Student: The target is a ricin B lectin domain-containing protein from Collybiopsis luxurians: MSPPAAGNYYIKNKASGYYVTSDGKDSSSTAVHTTKPNGDLDDKFVFNLRKGDSDQYFISANYSGANVPMCEIIQPGSTVIWTTNGQVFRILDAGPGLYNIRLLGENRFWYDDVASIQPFRTILLNTGRTGDACNWMLQAA

The starting binder is a nanobody, numbered sequentially along its chain: QVQLQESGGGLVQAGGSLRLSCAVSGITVSSAYMYWYRQAPGKQRELVAIITRGGGTDYADSAKGRFTISRDNTKNTVYLQMDNLKPEDTAVYYCNAVGKGEFYWGQGTQVTVSS

Co-folded model of the target and the binder:
């Protein structure tokens, strides 16, 4: 399985069915969330994957403005936040139509906490990639 | 303008050591994710070592236990200490920086390990 093509995507969690969103929360140093869309997916659910070397990508909101907010985890943090610096993440094949999103330099993966009942969930980090909470679907936007 | 300049390559006997340097301008090394890559003739470029903004390090299996990535924030320089060198370590070594939402590459430095 090849890494995904660079481009714009909706990023959906396999376990929760929630989508990564920039809805009203893409200020620097605030958490990146998932939510269940109310009807059709709008542009707040569109994320750009900009490819680096091999399986490495910047992940950013596809959002018009002076600064394009990017996803980053500032060590030793435990959640994904918005920054203007960004970092690359590894996007790894996790089975048919599924990917894991992993940190460089650490064996930690993005996951959506399916035990949470909150309508907006913070993207957390899990050691290892067991279970569908670490599996993400990339739907071309 | 971000610039990366590698140095310290050369010819060395198997079992020997080299220290590569990557002098960086236009970006602060402690604010970037810094990498060493290498490319042998006829092979794909491969990751060798990583140092994150927070100082965490990781290595390719072929480098573990022999190579050490480090940085000196006062000199804005990243290093690759390579010990117990083997002929299969022969390659052009590249410094790479990720920061300010961009990727930056140096020109590379040749390392040749003779048997």
């Amino acid at each position: 399985m090849s890494p995904p093509a660079a481009g714009n995507y909706y990023i959906k969690n396999k376990a929760s069915g929630y989508y990564v969103t920039s809805d009203g929360k893409d200020s620097s140093s605030t958490a990146v969330h998932t939510t269940k869309p109310n009807g059709d997916l709008d542009d707040k659910f569109v994320f750009n994957l900009r490819k680096g070397d091999s399986d490495q990508y910047f992940i950013s909101a596809n959002y018009s403005g002076a600064n394009v907010p990017m996803c980053e985890i500032i060590q030793p943090g435990s959640t994904v936040i918005w920054t203007t610096n960004g970092q690359v993440f590894r996007i790894l094949d996790a089975g048919p139509g599924l990917y894991n999103i992993r940190l460089l330099g650490e064996n930690r993966f993005w996951y959506d906490d399916v035990a949470s009942i909150q309508p907006f969930r913070t993207i957390l980090l899990n050691t290892g990639r067991t279970g569908d909470a670490c599996n993400w679907m990339l739907q071309a936007a | 303008q971000v610039q990366l300049q590698e140095s310290g390559g050369g010819l060395v006997q198997a079992g020997g050591s080299l220290r590569l340097s990557c002098a960086v301008s236009g970006i602060t090394v402690s604010s970037a994710y810094m990498y060493w890559y290498r490319q042998a003739p006829g092979k794909q470029r491969e990751l060798v070592a990583i140092i994150t903004r927070g100082g965490g390090t990781d290595y390719a299996d072929s480098a573990k236990g022999r190579f050490t990535i480090s940085r000196d924030n006062t000199k804005n320089t990243v290093y690759l200490q390579m010990d117990n060198l083997k002929p299969e370590d022969t390659a052009v070594y590249y410094c790479n920086a990720v920061g300010k939402g961009e990727f930056y590459w140096g020109q590379g430095t040749q390392v040749t390990v003779s048997s």

How does it sit?

Tutor: All structures and outcomes here come from computation, not measurement. In CDR1, Y33 hydrogen-bonds to the target's E72 and Q87, and Y35 rests against target L104. In CDR2, R53 forms a salt bridge with target E72 and hydrogen-bonds to N85, while D58 lies against target G105.

In CDR3, V98 and F103 cover the target's F58, the backbone of K100 and G101 hydrogen-bonds to target N85, and E102 pairs with target R50. From the framework, Y37 reaches target Q56 and R45 pairs with target D53.

Student: What does the binder mutation Y33→A do?

Tutor: It ranks far lower, and no reliable pose emerges. Alanine can neither hydrogen-bond to target E72 and Q87 through its side chain nor cover Q87 as the ring does, which probably explains the drop.

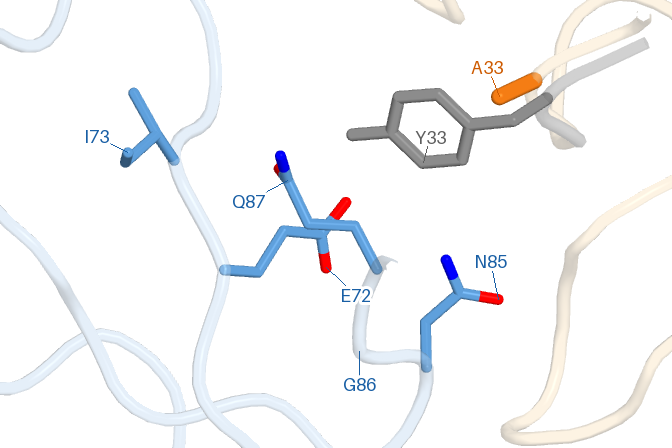
Y33→A near E72 and Q87, with the old side chain gray, the new one orange and target residues blue. The close-ups each come from a single predicted structure, whose polar contacts are dashed; the text follows the consensus of the predictions, so the two can differ.

Student: What about G54→K, in CDR2?

Tutor: That is expected to hurt. G54 has no steady contact to lose, yet the variant's placement becomes uncertain. Perhaps the loop needs glycine's flexibility, but the contacts don't settle it.

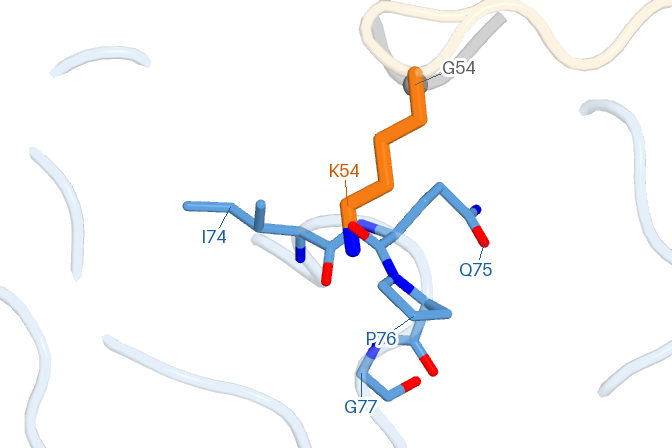
G54→K, overlaid on the earlier pose, near target I74, Q75 and P76.

Student: And its neighbor, R53→E?

Tutor: A much poorer predicted binder, with no dependable pose. Arginine pairs with the target's E72 and touches N85. Glutamate would put a negative charge beside another, so repulsion is a likely cause.

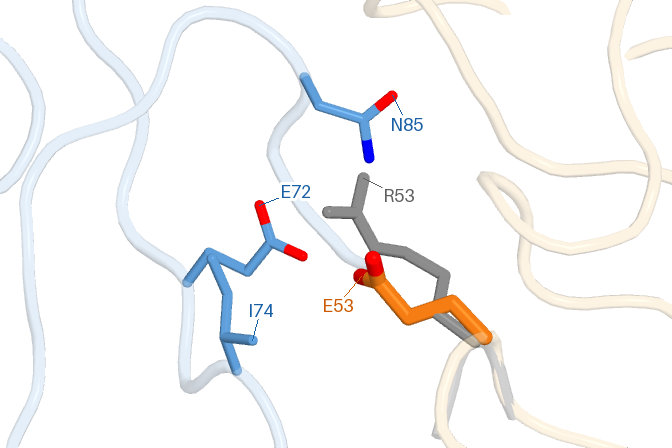
R53→E, overlaid on the earlier pose, near target E72, I74 and N85.

Student: How does S31→V/V98→L fare?

Tutor: It ranks far lower and cannot be placed with confidence. S31 only grazes target N85, whereas V98 sits against target F58. Leucine may crowd that spot, though either mutation could be responsible.

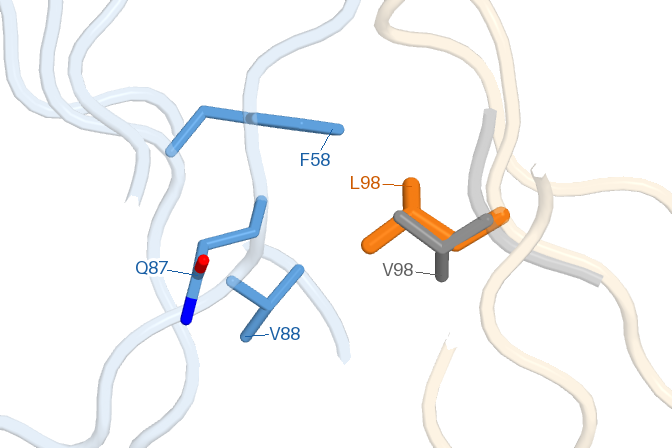
V98→L near target F58, Q87 and V88.

Student: What happens with D58→Y/K100→R?

Tutor: The pair is expected to help, and this variant becomes the current lead. D58 only lies against target G105; tyrosine also covers Q75 and E106 and hydrogen-bonds to both. R100 keeps lysine's backbone bond to target N85. The new contacts, and removing an acid near E106, suggest position 58 matters, but neither mutation is tested alone.

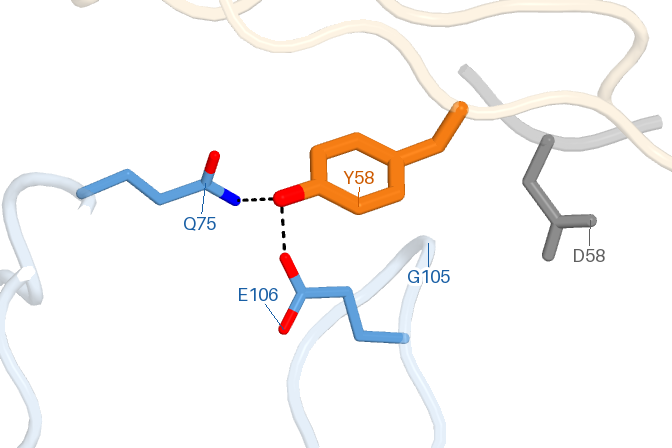
D58→Y near target Q75, G105 and E106.

Student: On that lead, what does Y33→V/T52→I give?

Tutor: A far poorer predicted binder, without a trustworthy pose. In the lead, Y33 lies against target E72 and Q87 and hydrogen-bonds to E72 and the I73 backbone, while T52 just brushes target Q75. Valine, like alanine, lacks a polar tip, which may be enough, although isoleucine could contribute.

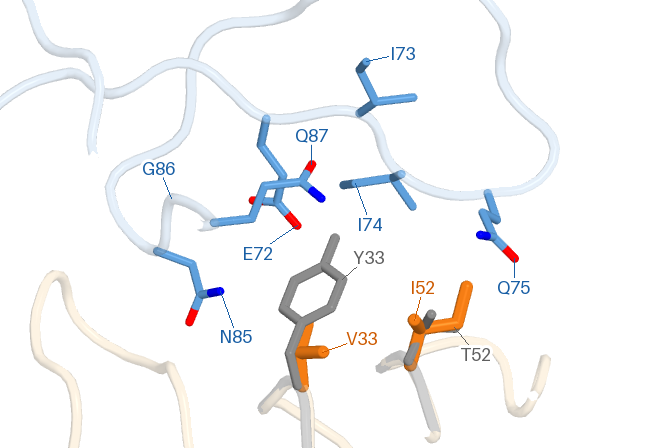
Y33→V/T52→I, overlaid on the earlier pose, near target E72, I73, Q75 and Q87.

Student: And I50→L/V98→F?

Tutor: This ranks far below the lead, and its pose is unresolved. I50 contacts target L104, and V98 contacts target F58 and V88. Both variants that enlarge residue 98 fare badly, hinting at limited room, but each carries another mutation.

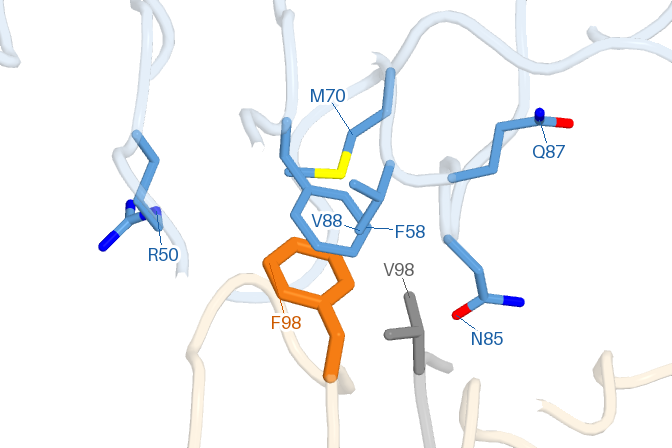
V98→F near target F58, Q87 and V88.

Student: What about F103→M, in CDR3?

Tutor: It ranks far higher and takes over as the current lead. Phenylalanine touches the target's K51, G52, F58 and V88; methionine keeps all but K51. With no contact gained, my inference is that a flexible hydrophobic chain fits this patch better than a rigid ring.

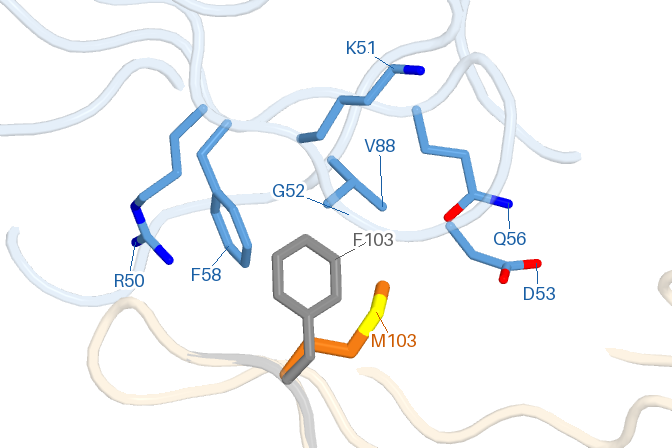
F103→M near target G52, F58 and V88.

Student: Does Y35→L change anything?

Tutor: The ranking is about level, so the lead stays. Leucine barely reaches target L104, which tyrosine rests against, and the binder's Y58 loses its hydrogen bond to target E106. Neither interaction seems essential.

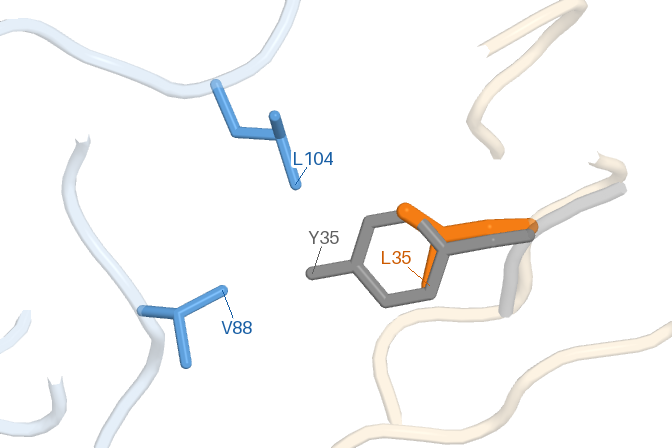
Y35→L near target V88 and L104.

Student: How about S31→Y/Y58→L?

Tutor: That combination is expected to hurt. Residue 31 still only skims target N85. Leucine at 58 touches target E106 but gives up tyrosine's hydrogen bonds and its packing against Q75 and G105. That smaller footprint is a plausible cause, though Y31 may share the blame.

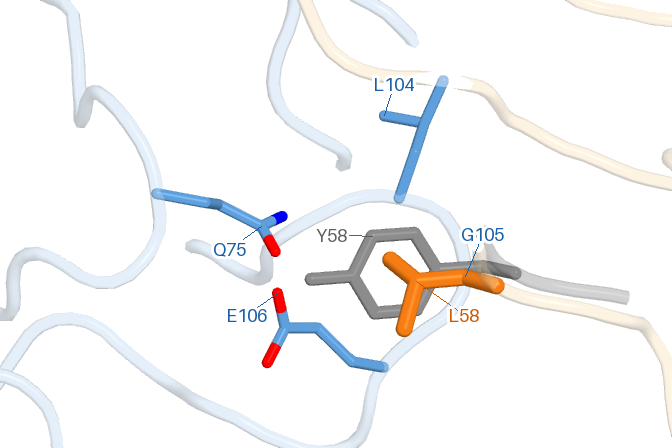
Y58→L near target Q75, G105 and E106.

Student: What comes of Y35→Q/T52→N?

Tutor: A better predicted binder, and now the current lead. Glutamine preserves the contact with target L104. T52 has no steady partner in the previous lead, while asparagine's amide hydrogen-bonds to target Q75. Meanwhile, the binder's Y58 lets go of Q75 and loses its bond to E106. The interface trades contacts, and the gain cannot be assigned to one mutation.

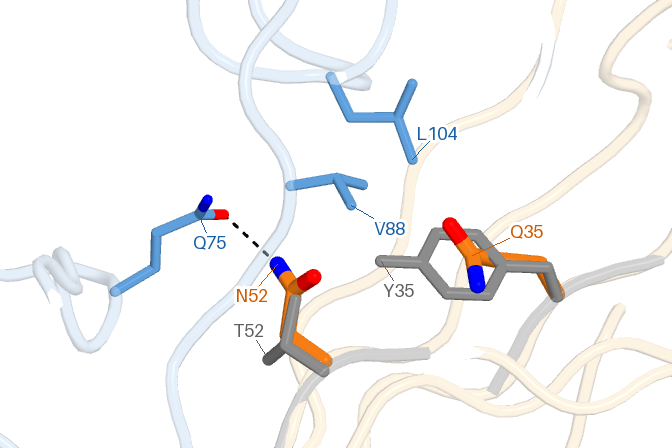
Y35→Q/T52→N near target Q75, V88 and L104.

Student: And Y33→N/N52→G?

Tutor: It ranks about the same, so it isn't carried forward. N33 keeps a hydrogen bond to target E72 but loses the ring's packing and the bond to I73, and G52 drops the bond to target Q75. In possible compensation, the binder's R53 now touches target I74, and Y58 touches E106. So the ring at 33 is dispensable here, perhaps because asparagine still engages E72.

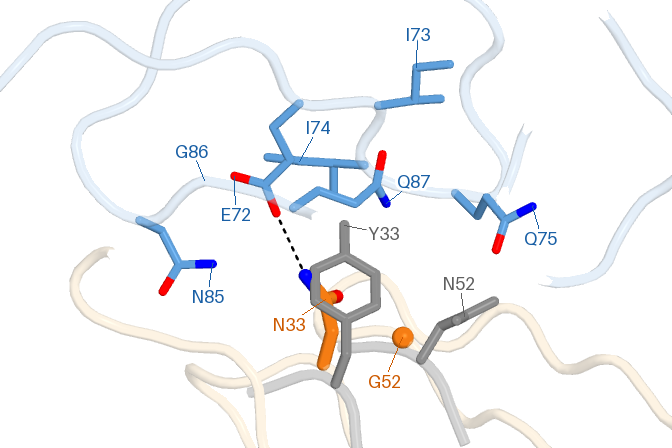
Y33→N/N52→G near target E72, I73, Q75 and Q87.

Student: What does R53→Y do?

Tutor: It is expected to hurt badly. The salt bridge to target E72 disappears, and tyrosine makes only glancing contact with I74 and N85. A bulky neutral side chain apparently cannot replace arginine here.

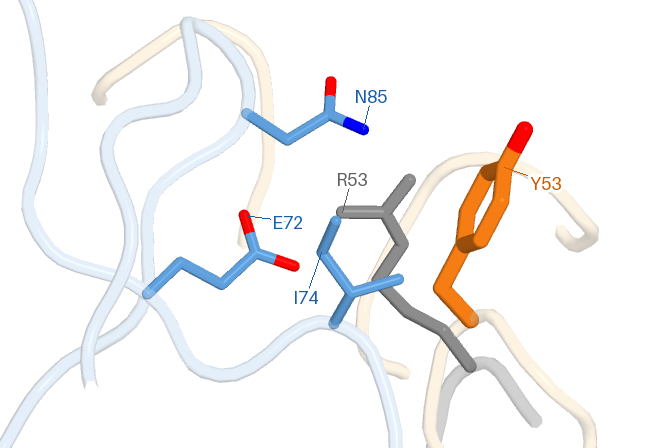
R53→Y near target E72, I74 and N85.

Student: How does R100→N/M103→V compare?

Tutor: It ranks far lower. N100 retains the backbone bond to target N85. Valine at 103 touches only target F58, losing methionine's reach to G52 and V88, although the binder's V98 picks up V88. The shorter chain probably underfills the patch, but an effect at 100 remains possible.

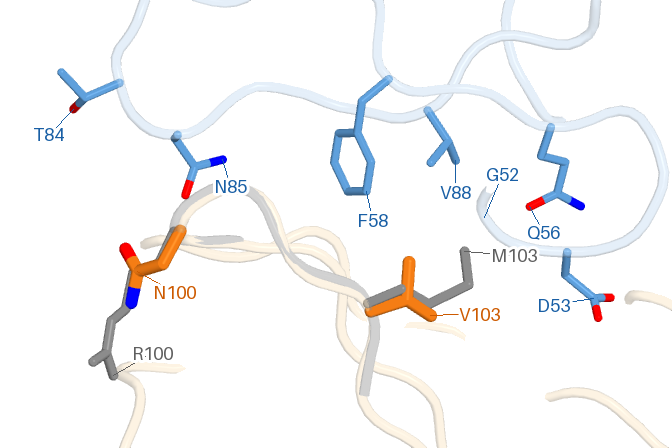
R100→N/M103→V near target F58, N85 and V88.

Student: What about Y33→R/Y58→D?

Tutor: A much poorer predicted binder, despite promising contacts. R33 keeps tyrosine's packing and its bond to the target's I73 backbone, forms a salt bridge with E72 and hydrogen-bonds to Q87. D58 still touches target G105 and adds a bond to the E106 backbone, while the binder's R53 loses contact with N85. The contacts don't explain so large a fall. R33 might compete with R53, or D58 might be repelled by the E106 side chain.

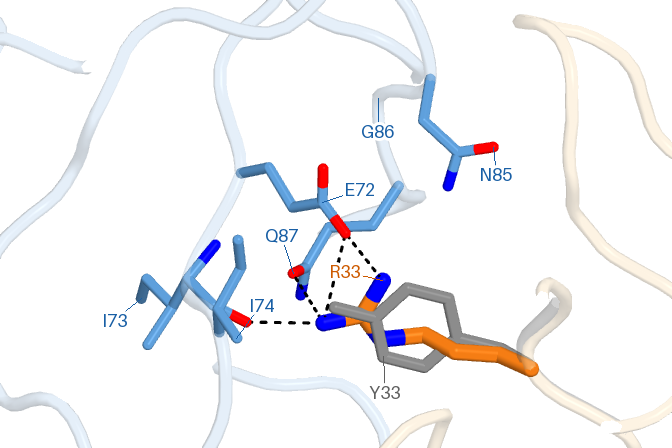
Y33→R near target E72, I73 and Q87.

Student: And R53→K/G101→D?

Tutor: It ranks far lower, with no convincing pose. Lysine keeps the charge but may not reproduce arginine's pairing with target E72. G101's backbone hydrogen-bonds to target R50 and N85, a close approach that an added side chain could disrupt. Either could account for the result.

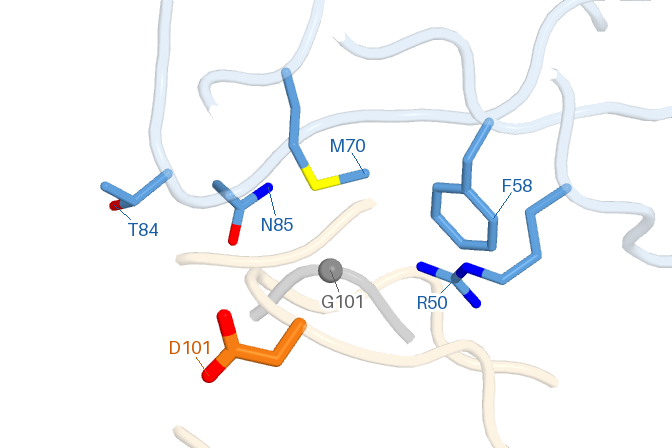
G101→D, overlaid on the earlier pose, near target R50, F58 and N85.

Student: Which design is best overall?

Tutor: The one carrying Y35→Q/T52→N/D58→Y/K100→R/F103→M, which ranks far above the start and has a confidently predicted interface: QVQLQESGGGLVQAGGSLRLSCAVSGITVSSAYMQWYRQAPGKQRELVAIINRGGGTYYADSAKGRFTISRDNTKNTVYLQMDNLKPEDTAVYYCNAVGRGEMYWGQGTQVTVSS

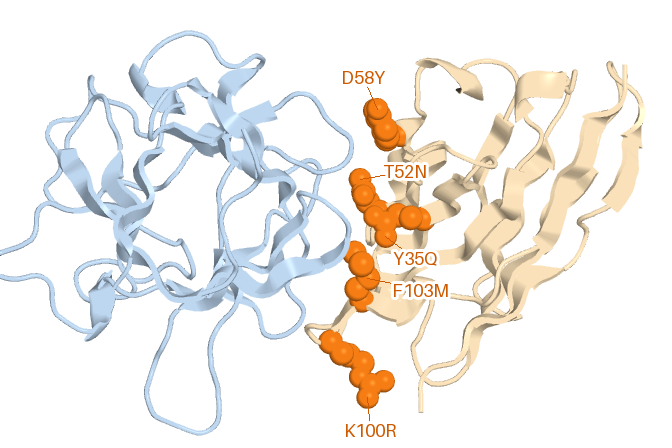
The final complex, with the target pale blue, the binder pale orange and side chains that differ from the start as orange spheres.

Student: So what does this target want from a binder?

Tutor: Around the target's E72, the predictions favor arginine at binder position 53 and a neutral hydrogen-bonding residue at 33, either tyrosine or, alongside G52, asparagine. Over the target's G52, F58 and V88, they favor flexible methionine at 103, the clearest single gain, with small valine at 98 beside it.

Near target Q75 through to the L104–E106 loop, the best design has N52, Q35 and Y58, though each arrives with another mutation and 35 and 52 tolerate alternatives. It also keeps the backbone bonds from 100 and 101 to target N85, the salt bridges from E102 to target R50 and from R45 to target D53, and Y37's bond to target Q56; those last three binder residues are never varied.

The predictions argue against glutamate or tyrosine at 53, alanine at 33 and lysine at 54. Less certainly, since the mutations come in pairs, they disfavor larger residues at 98, valine at 33 or 103, leucine or aspartate at 58, arginine at 33, lysine at 53 and aspartate in place of G101.